The target surface covered by this minibinder is a patchwork of strands and loops, where hydrophobic side chains lie among lysines and arginines. It belongs to an acyl-ACP thioesterase from Spirochaetales, possibly just one domain of the enzyme. Every structure and binding outcome here comes from a predictive model, and none has been measured.

Target sequence: MIFEAKYTPVLEDYSRNGKLSPTAILKILENAGSRHSESAGDSILQGCRDGHGWVLTDWRLEILEYPAYRENIRTETWPEAGKIIFGTTRNFLMYDDKGKNVVKASTKWVRLDLNTGRPVKIEPELMEKYHPDEKKIFEDGKMPKITEPESWTAEKTIQLRRSDIDFNNHLHNLCYLDFALDMLPEPVYAECAFKSIRISYKSAVKEGETIIAKYAPVEGKHVVGIFGGDGSLKTLVELE

The starting binder has 77 residues: SSLLDSLTGDQLAIFEAGNGRNEKADKVLQKAKAAYTDEQLRQAIADILRSHFPEGPNALDDDDVEYMVDEIMDYLD

Modelled complex:
């Protein structure tokens, strides 16, 4: 089923240039997906009771146009029909007030046992609650590989706030994009005209962990790595 | 098979293989791709997948295994 969600942006959603920020776009899409899960009877609370959970592993965003100040947002979202074993794809389309498609996005999700962290095969009955749709957003059906740079040109230690941690004791997925944006050179940050954003969540950051963000330009793209204090890579973000 | 020992011993490594969530597993598979024919590598990956998901609610049937092998091989190209 293609699920529809409407959203009226609030002041905090806008960047300095008067357009929706990249983080606000991600937030709106994530919340539309969450509302669909709730309507399908597969809420986060229900997953906690069953001992299984959905884990977001990847974003692929194409931003055709940044919605302007005071535009209402309409989002369509659906899980993609097809072969499903341990993971699924959820697609998104975002429309402005004029009905123009302004964002295309896809996410990958895996089903895990919350106690062991190991993959759990997705029961067909679970996916039937969503009524998956055949419609595809990206013709190639892929999550593009993020090429890790050979060396980093800048780094910054990040101090987590208590509010950065979600009820699963993990850093909120939205925070990784914010940390990545803050690593960008000022002219790139200020222009805020990214056409594509790719996020690969490799492992979760937990409360109390030290994190280090590292930046490098790569062939016309901007790559940010989010690392733990032990040097392990937690997340890669690629912006173009 | 010795090139793939780390994947044989670690269910998460083979599960994360081919999609960039496990750099160590991806490097192992790239080395194996240089050393094996595609058919040899496909069979080795299939055997590893079956060994990690042999029975019960998480068991992989032949169609599941073929699908997952295709996904991994496609990522390595």
């Amino acid at each position: 089923m293609i699920f529809e969600a409407k959203y009226t942006p609030v002041l905090e959603d806008y960047s300095r240039n008067g357009k929706l920020s990249p983080t606000a776009i991600l937030k709106i899409l994530e919340n539309a997906g969450s509302r669909h899960s709730e309507s399908a009877g597969d809420s986060i609370l229900q997953g906690c009771r069953d001992g299984h959970g959905w884990v977001l592993t990847d974003w692929r965003l194409e931003i055709l146009e940044y919605p302007a100040y005071r535009e209402n947002i309409r989002t369509e979202t659906w899980p993609e029909a097809g072969k499903i074993i341990f993971g699924t794809t959820r697609n998104f389309l975002m429309y402005d007030d004029k009905g123009k498609n302004v964002v295309k996005a896809s996410t990958k999700w895996v089903r895990l046992d919350l106690n062991t962290g190991r993959p759990v095969k997705i029961e067909p009955e679970l996916m039937e609650k969503y009524h998956p749709d055949e419609k595809k957003i990206f013709e190639d059906g892929k999550m593009p590989k993020i090429t890790e740079p050979e060396s980093w040109t800048a780094e910054k230690t990040i101090q987590l706030r208590r509010s950065d941690i979600d009820f699963n004791n993990h850093l909120h997925n939205l925070c990784y994009l914010d940390f990545a944006l803050d690593m960008l050179p000022e002219p790139v940050y200020a222009e805020c005209a990214f056409k594509s954003i790719r996020i690969s969540y490799k492992s979760a950051v937990k409360e109390g962990e030290t994190i280090i963000a590292k930046y490098a330009p790569v062939e016309g793209k901007h790559v940010v790595g989010i690392f733990g204090g032990d040097g392990s890579l937690k997340t890669l973000v690629e912006l173009e | 098979s010795s090139l793939l020992d780390s994947l044989t011993g670690d269910q998460l490594a083979i599960f994360e293989a081919g999609n960039g969530r496990n750099e160590k597993a991806d490097k192992v598979l790239q080395k194996a791709k240089a050393a094996y024919t595609d058919e040899q590598l496909r069979q080795a990956i299939a055997d590893i997948l079956r060994s990690h998901f042999p029975e019960g609610p998480n068991a992989l049937d032949d169609d599941d295994v073929e699908y997952m092998v295709d996904e991994i091989m496609d990522y390595l190209d």

Each mutant is built on the incumbent, the best design so far, and compared with it.

The first mutant carries p.Glu23Ile, p.Ala59Glu and p.Met68Leu, and is predicted to weaken binding. In the binder's helix 2, Ile23 removes a like-charge pairing with target Glu148 but only grazes that residue and Leu233. Loop residue 59 keeps its backbone hydrogen bond to target Lys121, and Leu68, in helix 4, rests on target Ile85 and Phe86 as methionine did. These contacts leave the decline unexplained.

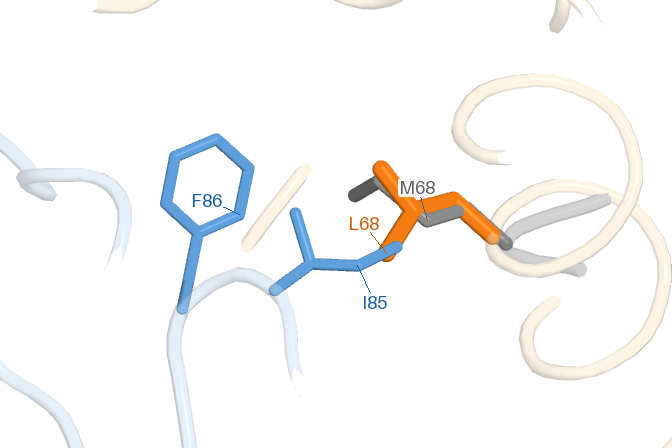
The p.Met68Leu swap beside target Ile85 and Phe86, with the old side chain gray, the new one orange and target residues blue. In every panel, a dashed line is a polar contact in that particular model; the discussion ignores those that don't recur across predictions.

Combining p.Glu23Tyr, p.Phe53Leu and p.Tyr75Phe is expected to reduce affinity. The binder's loop residue Phe53 lies against target Phe86 and Pro119, whereas the smaller leucine holds no lasting contact. Phe75, in helix 4, keeps little of tyrosine's packing against target Lys145, and Tyr23 merely brushes target Glu148. Thinner packing is a plausible cause, though no single swap can be blamed.

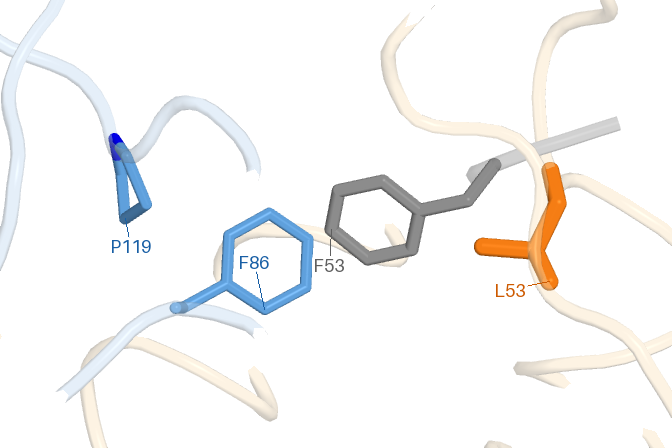
The p.Phe53Leu swap with target Phe86 and Pro119.

With p.Gln11Glu, predicted binding is about the same. This helix 1 residue trades a hydrogen bond to target Arg118 for packing and a salt bridge, while binder Asp63 loses its salt bridge to target Lys83. The changes may offset each other, and the incumbent stays.

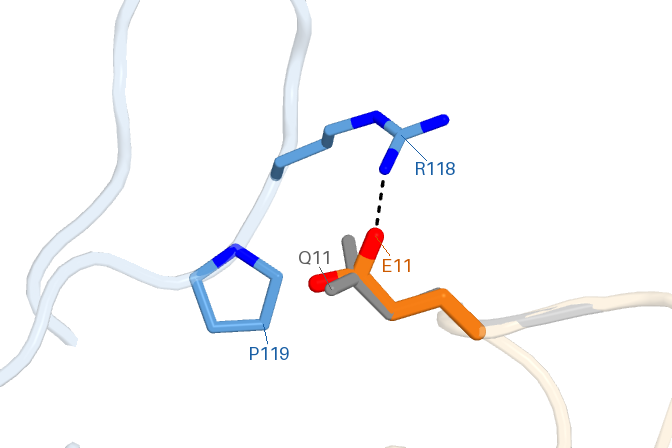
The p.Gln11Glu swap with target Arg118 and Pro119.

The calculation disfavors p.Glu71Val. Neither side chain makes a steady target contact from this spot in helix 4, so the contacts give no explanation. Valine is a poorer helix former and removes a negative charge near a lysine-rich surface, and either effect could matter.

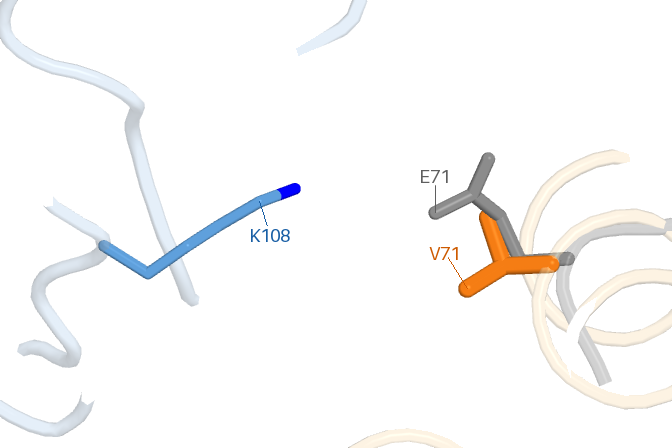
The p.Glu71Val swap with target Lys108.

Further along helix 4, p.Asp74Tyr leaves expected affinity essentially unchanged. Aspartate forms a salt bridge with target Lys142, while tyrosine packs against that lysine, whose long side chain offers hydrocarbon as well as charge. Elsewhere, binder Phe15 gains contact with target Leu112 and binder Asp63 loses its bridge. The charge at 74 seems dispensable, but the swap is not kept.

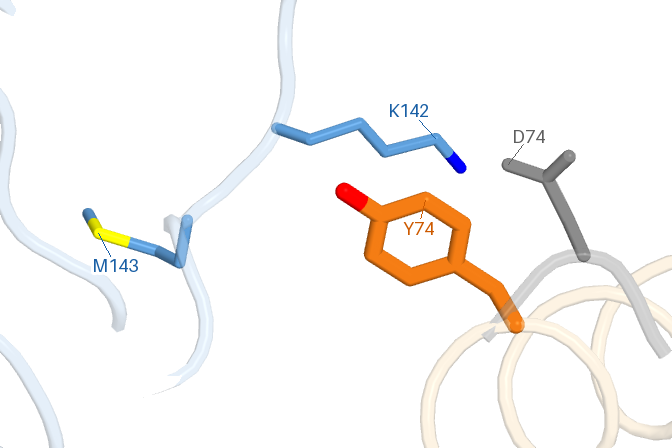
The p.Asp74Tyr swap with target Lys142 and Met143.

A mutant with p.Phe53Trp, p.Asp64Glu and p.Asp74Glu is about as likely to bind as the incumbent, by the model. Trp53 retains target Phe86 but not Pro119. Glu64, in helix 4, still packs against target Ile85 and pairs with Lys121, but lets go of Lys83. Glu74 keeps the bridge to target Lys142 and adds packing. Preserving each residue's chemical class appears to be tolerated, without earning a replacement of the incumbent.

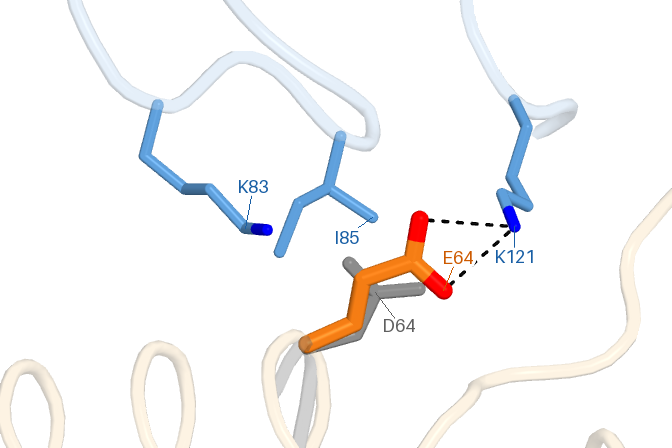
The p.Asp64Glu swap with target Lys83, Ile85 and Lys121.

The loop swap p.Asn58Arg is predicted to weaken binding severely. Binder Asn58 hydrogen bonds to the backbone of target Lys121, and with arginine the model cannot place the binder reliably. There are thus no new contacts to read, but a long, positive side chain may be a poor substitute for a compact amide beside a lysine.

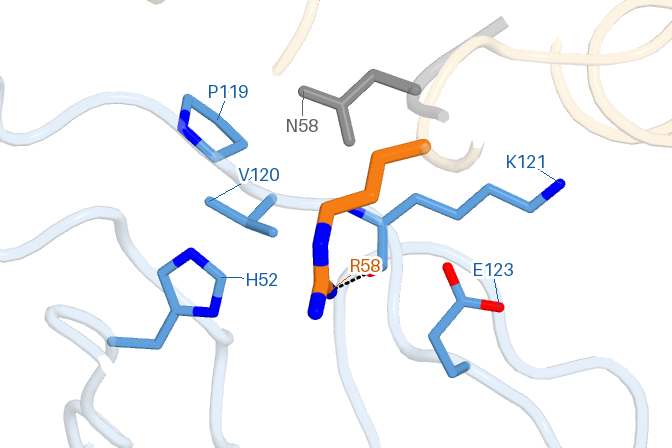
The p.Asn58Arg swap with target His52, Pro119, Val120, Lys121 and Glu123.

In helix 1, p.Phe15Glu makes the binder less likely to bind, by the model. The ring packs against target Phe86, Val110 and Pro119. Glutamate keeps only Pro119 of these and forms a salt bridge with Arg118, while binder Phe53 also slips off Pro119. An added charge pair apparently cannot repay the loss of hydrophobic packing.

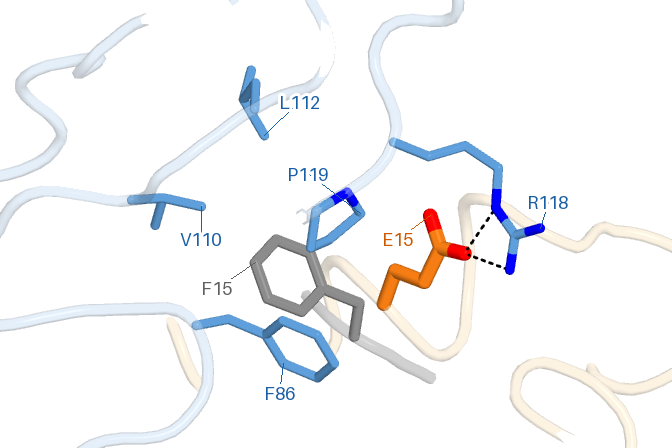
The p.Phe15Glu swap with target Phe86, Val110, Leu112, Arg118 and Pro119.

Together, p.Glu23Arg, p.Phe53Leu and p.Asn58Lys are strongly disfavored by the calculation. No trustworthy pose emerges. The mutant gives up the ring that met target Phe86 and Pro119, and again replaces the amide at binder position 58 with a positive group. That echoes the arginine result, although the swaps cannot be separated here.

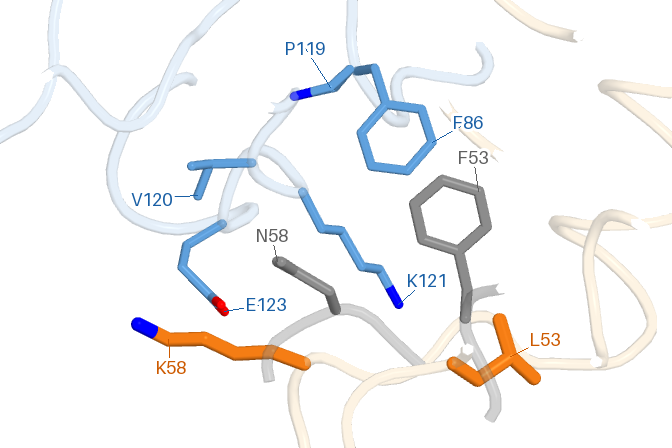
The p.Asn58Lys and p.Phe53Leu swaps with target Phe86, Pro119, Val120, Lys121 and Glu123.

The set p.Arg21Pro, p.Asn58Gln and p.Tyr67Trp is predicted to strengthen binding, and all three pass into a new incumbent. Glutamine keeps the amide but reaches further, hydrogen bonding to the backbone of target Pro119 as well as Lys121, and packing against Val120 and Lys121. Loop residue 21 still touches target Thr57, and residue 67, in helix 4, still lies on target Lys83 and Ile85.

The pose also shifts. Binder Asp10 now pairs with target Arg118 and binder Ala13 meets target Phe86, while binder Phe15 leaves Phe86 and Val110. Gln58 is an attractive explanation for the gain, but it is not tested alone.

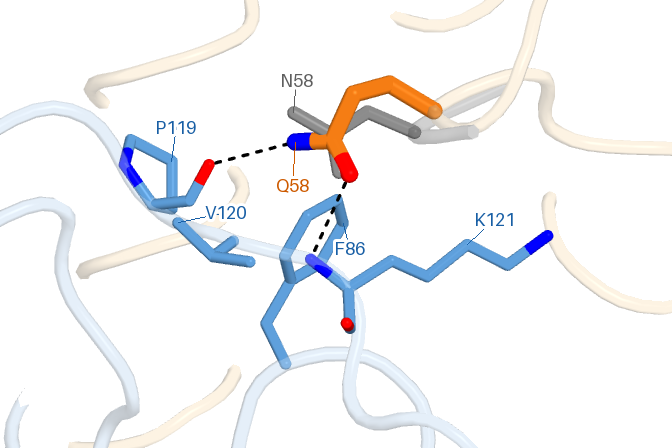
The p.Asn58Gln swap with target Phe86, Pro119, Val120 and Lys121.

Expected affinity falls sharply with p.Glu16Phe, p.Ala17Val and p.Pro57Asn. In helix 1, Ala17 sits against target Phe86 and Val110, but valine meets Gly87 instead, and Phe16 finds no stable partner. The binder's loop position 57 remains marginal. Binder Ile14 loses target Leu112, and binder Tyr75 loses target Lys145. Extra bulk on helix 1 may be unseating a close fit.

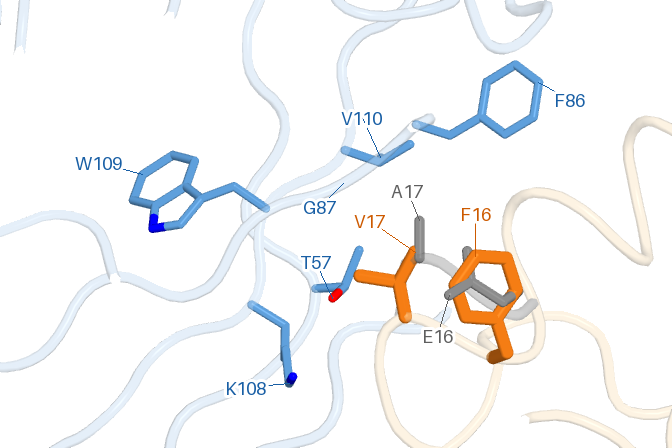
The p.Ala17Val and p.Glu16Phe swaps with target Thr57, Phe86, Gly87, Lys108, Trp109 and Val110.

The model finds binding far less likely with p.Gln58Phe, and settles on no dependable pose. A phenyl ring cannot supply glutamine's hydrogen bonds to the backbone of target Pro119 and Lys121. Taken with the arginine and lysine mutants, this suggests that the site needs a neutral, hydrogen-bonding side chain of modest size.

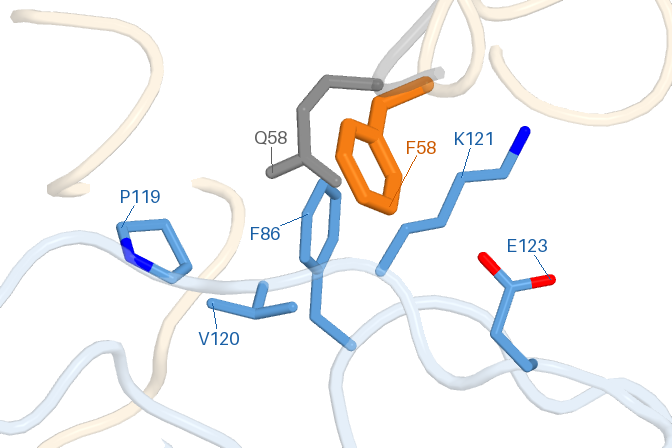
The p.Gln58Phe swap, laid onto the incumbent's pose, with target Phe86, Pro119, Val120, Lys121 and Glu123.

The reversion p.Pro21Arg is expected to enhance affinity, and it is carried forward. Proline only packs against target Thr57, whereas arginine now hydrogen bonds to the backbone of target Tyr201 and lies along Lys202. In the starting design, arginine also just touched Thr57, so the shifted pose probably gives its reach a new use. A swap that arrives in a favored set can still be worth undoing.

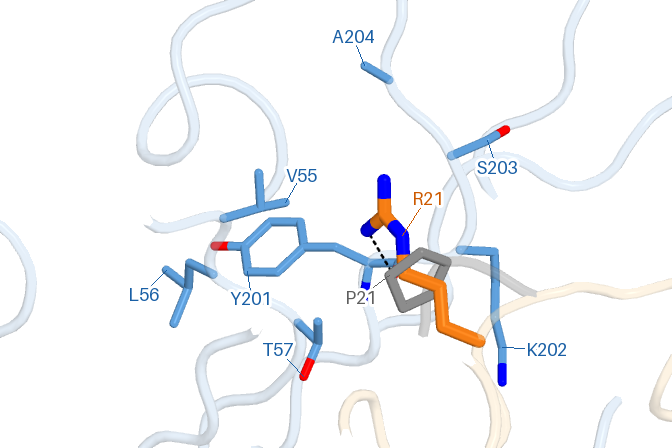
The p.Pro21Arg swap with target Thr57, Tyr201, Lys202 and their neighbors.

Another reversion, p.Trp67Tyr, is predicted to weaken binding greatly. Both rings pack against target Lys83 and Ile85, so local contacts do not account for the drop. The losses lie elsewhere: binder Asp10 stops packing against target Arg118, and binder Asn19 loses its hydrogen bond to the backbone of target Met143. The larger ring may help steady this incumbent's pose.

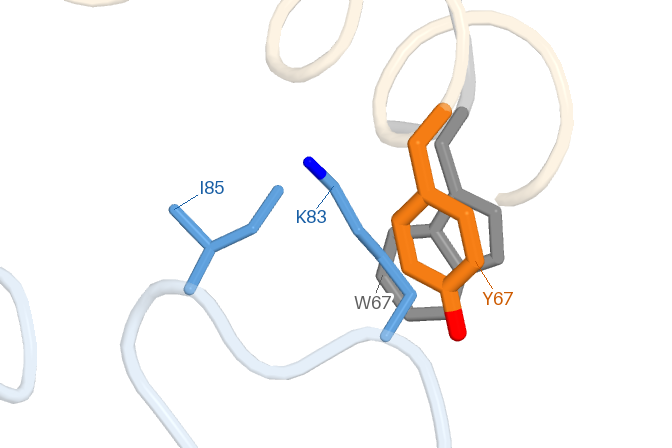
The p.Trp67Tyr swap with target Lys83 and Ile85.

When p.Trp67Tyr comes with p.Glu16Ala and p.Glu23Pro, the calculation favors the mutant, which becomes the incumbent. Tyr67 keeps the same partners, and Ala16, like glutamate, only skims target Lys108. Pro23 turns a glancing contact with target Leu233 into packing against Leu233 and Lys202, and proline often suits the start of a helix. Binder Glu71 gains a salt bridge to Lys108, perhaps because Glu16 no longer competes, while binder Ala17 loses target Val110. Since tyrosine alone was so costly, the swaps at 16 and 23 seem to compensate, though their shares are unknown.

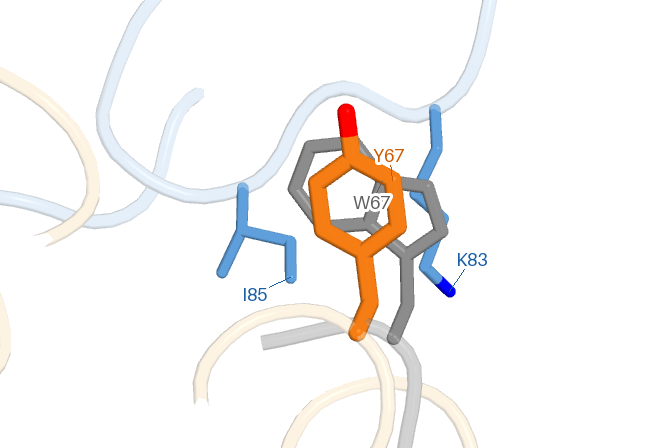
The p.Trp67Tyr swap, made alongside p.Glu16Ala and p.Glu23Pro, with target Lys83 and Ile85.

This mutant is the best design overall, with a confidently modelled interface and far stronger predicted binding than the start. Its net changes are p.Glu16Ala, p.Glu23Pro and p.Asn58Gln.

Final sequence: SSLLDSLTGDQLAIFAAGNGRNPKADKVLQKAKAAYTDEQLRQAIADILRSHFPEGPQALDDDDVEYMVDEIMDYLD

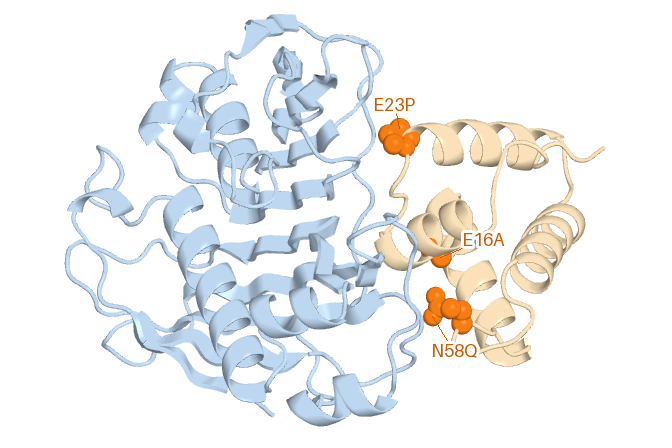
The final complex, with the target pale blue, the binder pale orange and side chains that differ from the start as orange spheres.

The predictions favor a binder that covers target Ile85, Phe86, Leu112 and Pro119 with nonpolar side chains. Here that means small alanines at binder positions 13 and 17, aliphatic groups at 14, 60 and 68, and aromatic rings at 53 and 67, with the preferred ring at 67 depending on the rest of the sequence. They also favor hydrogen bonds to the target's backbone: from an amide at binder position 58 to Pro119 and Lys121, from Asn19 to Met143, and from Arg21 to Tyr201.

Around this core, binder Pro23 and Tyr75 meet target Lys202, and acids at binder positions 10, 64 and 71 pair with target Arg118, Lys83, Lys121 and Lys108, although adding a salt bridge does not by itself assure a gain. The calculations argue against positive or aromatic residues at binder position 58, valine at 71, added bulk at 16 and 17 together, and trading hydrophobic packing for a charge pair.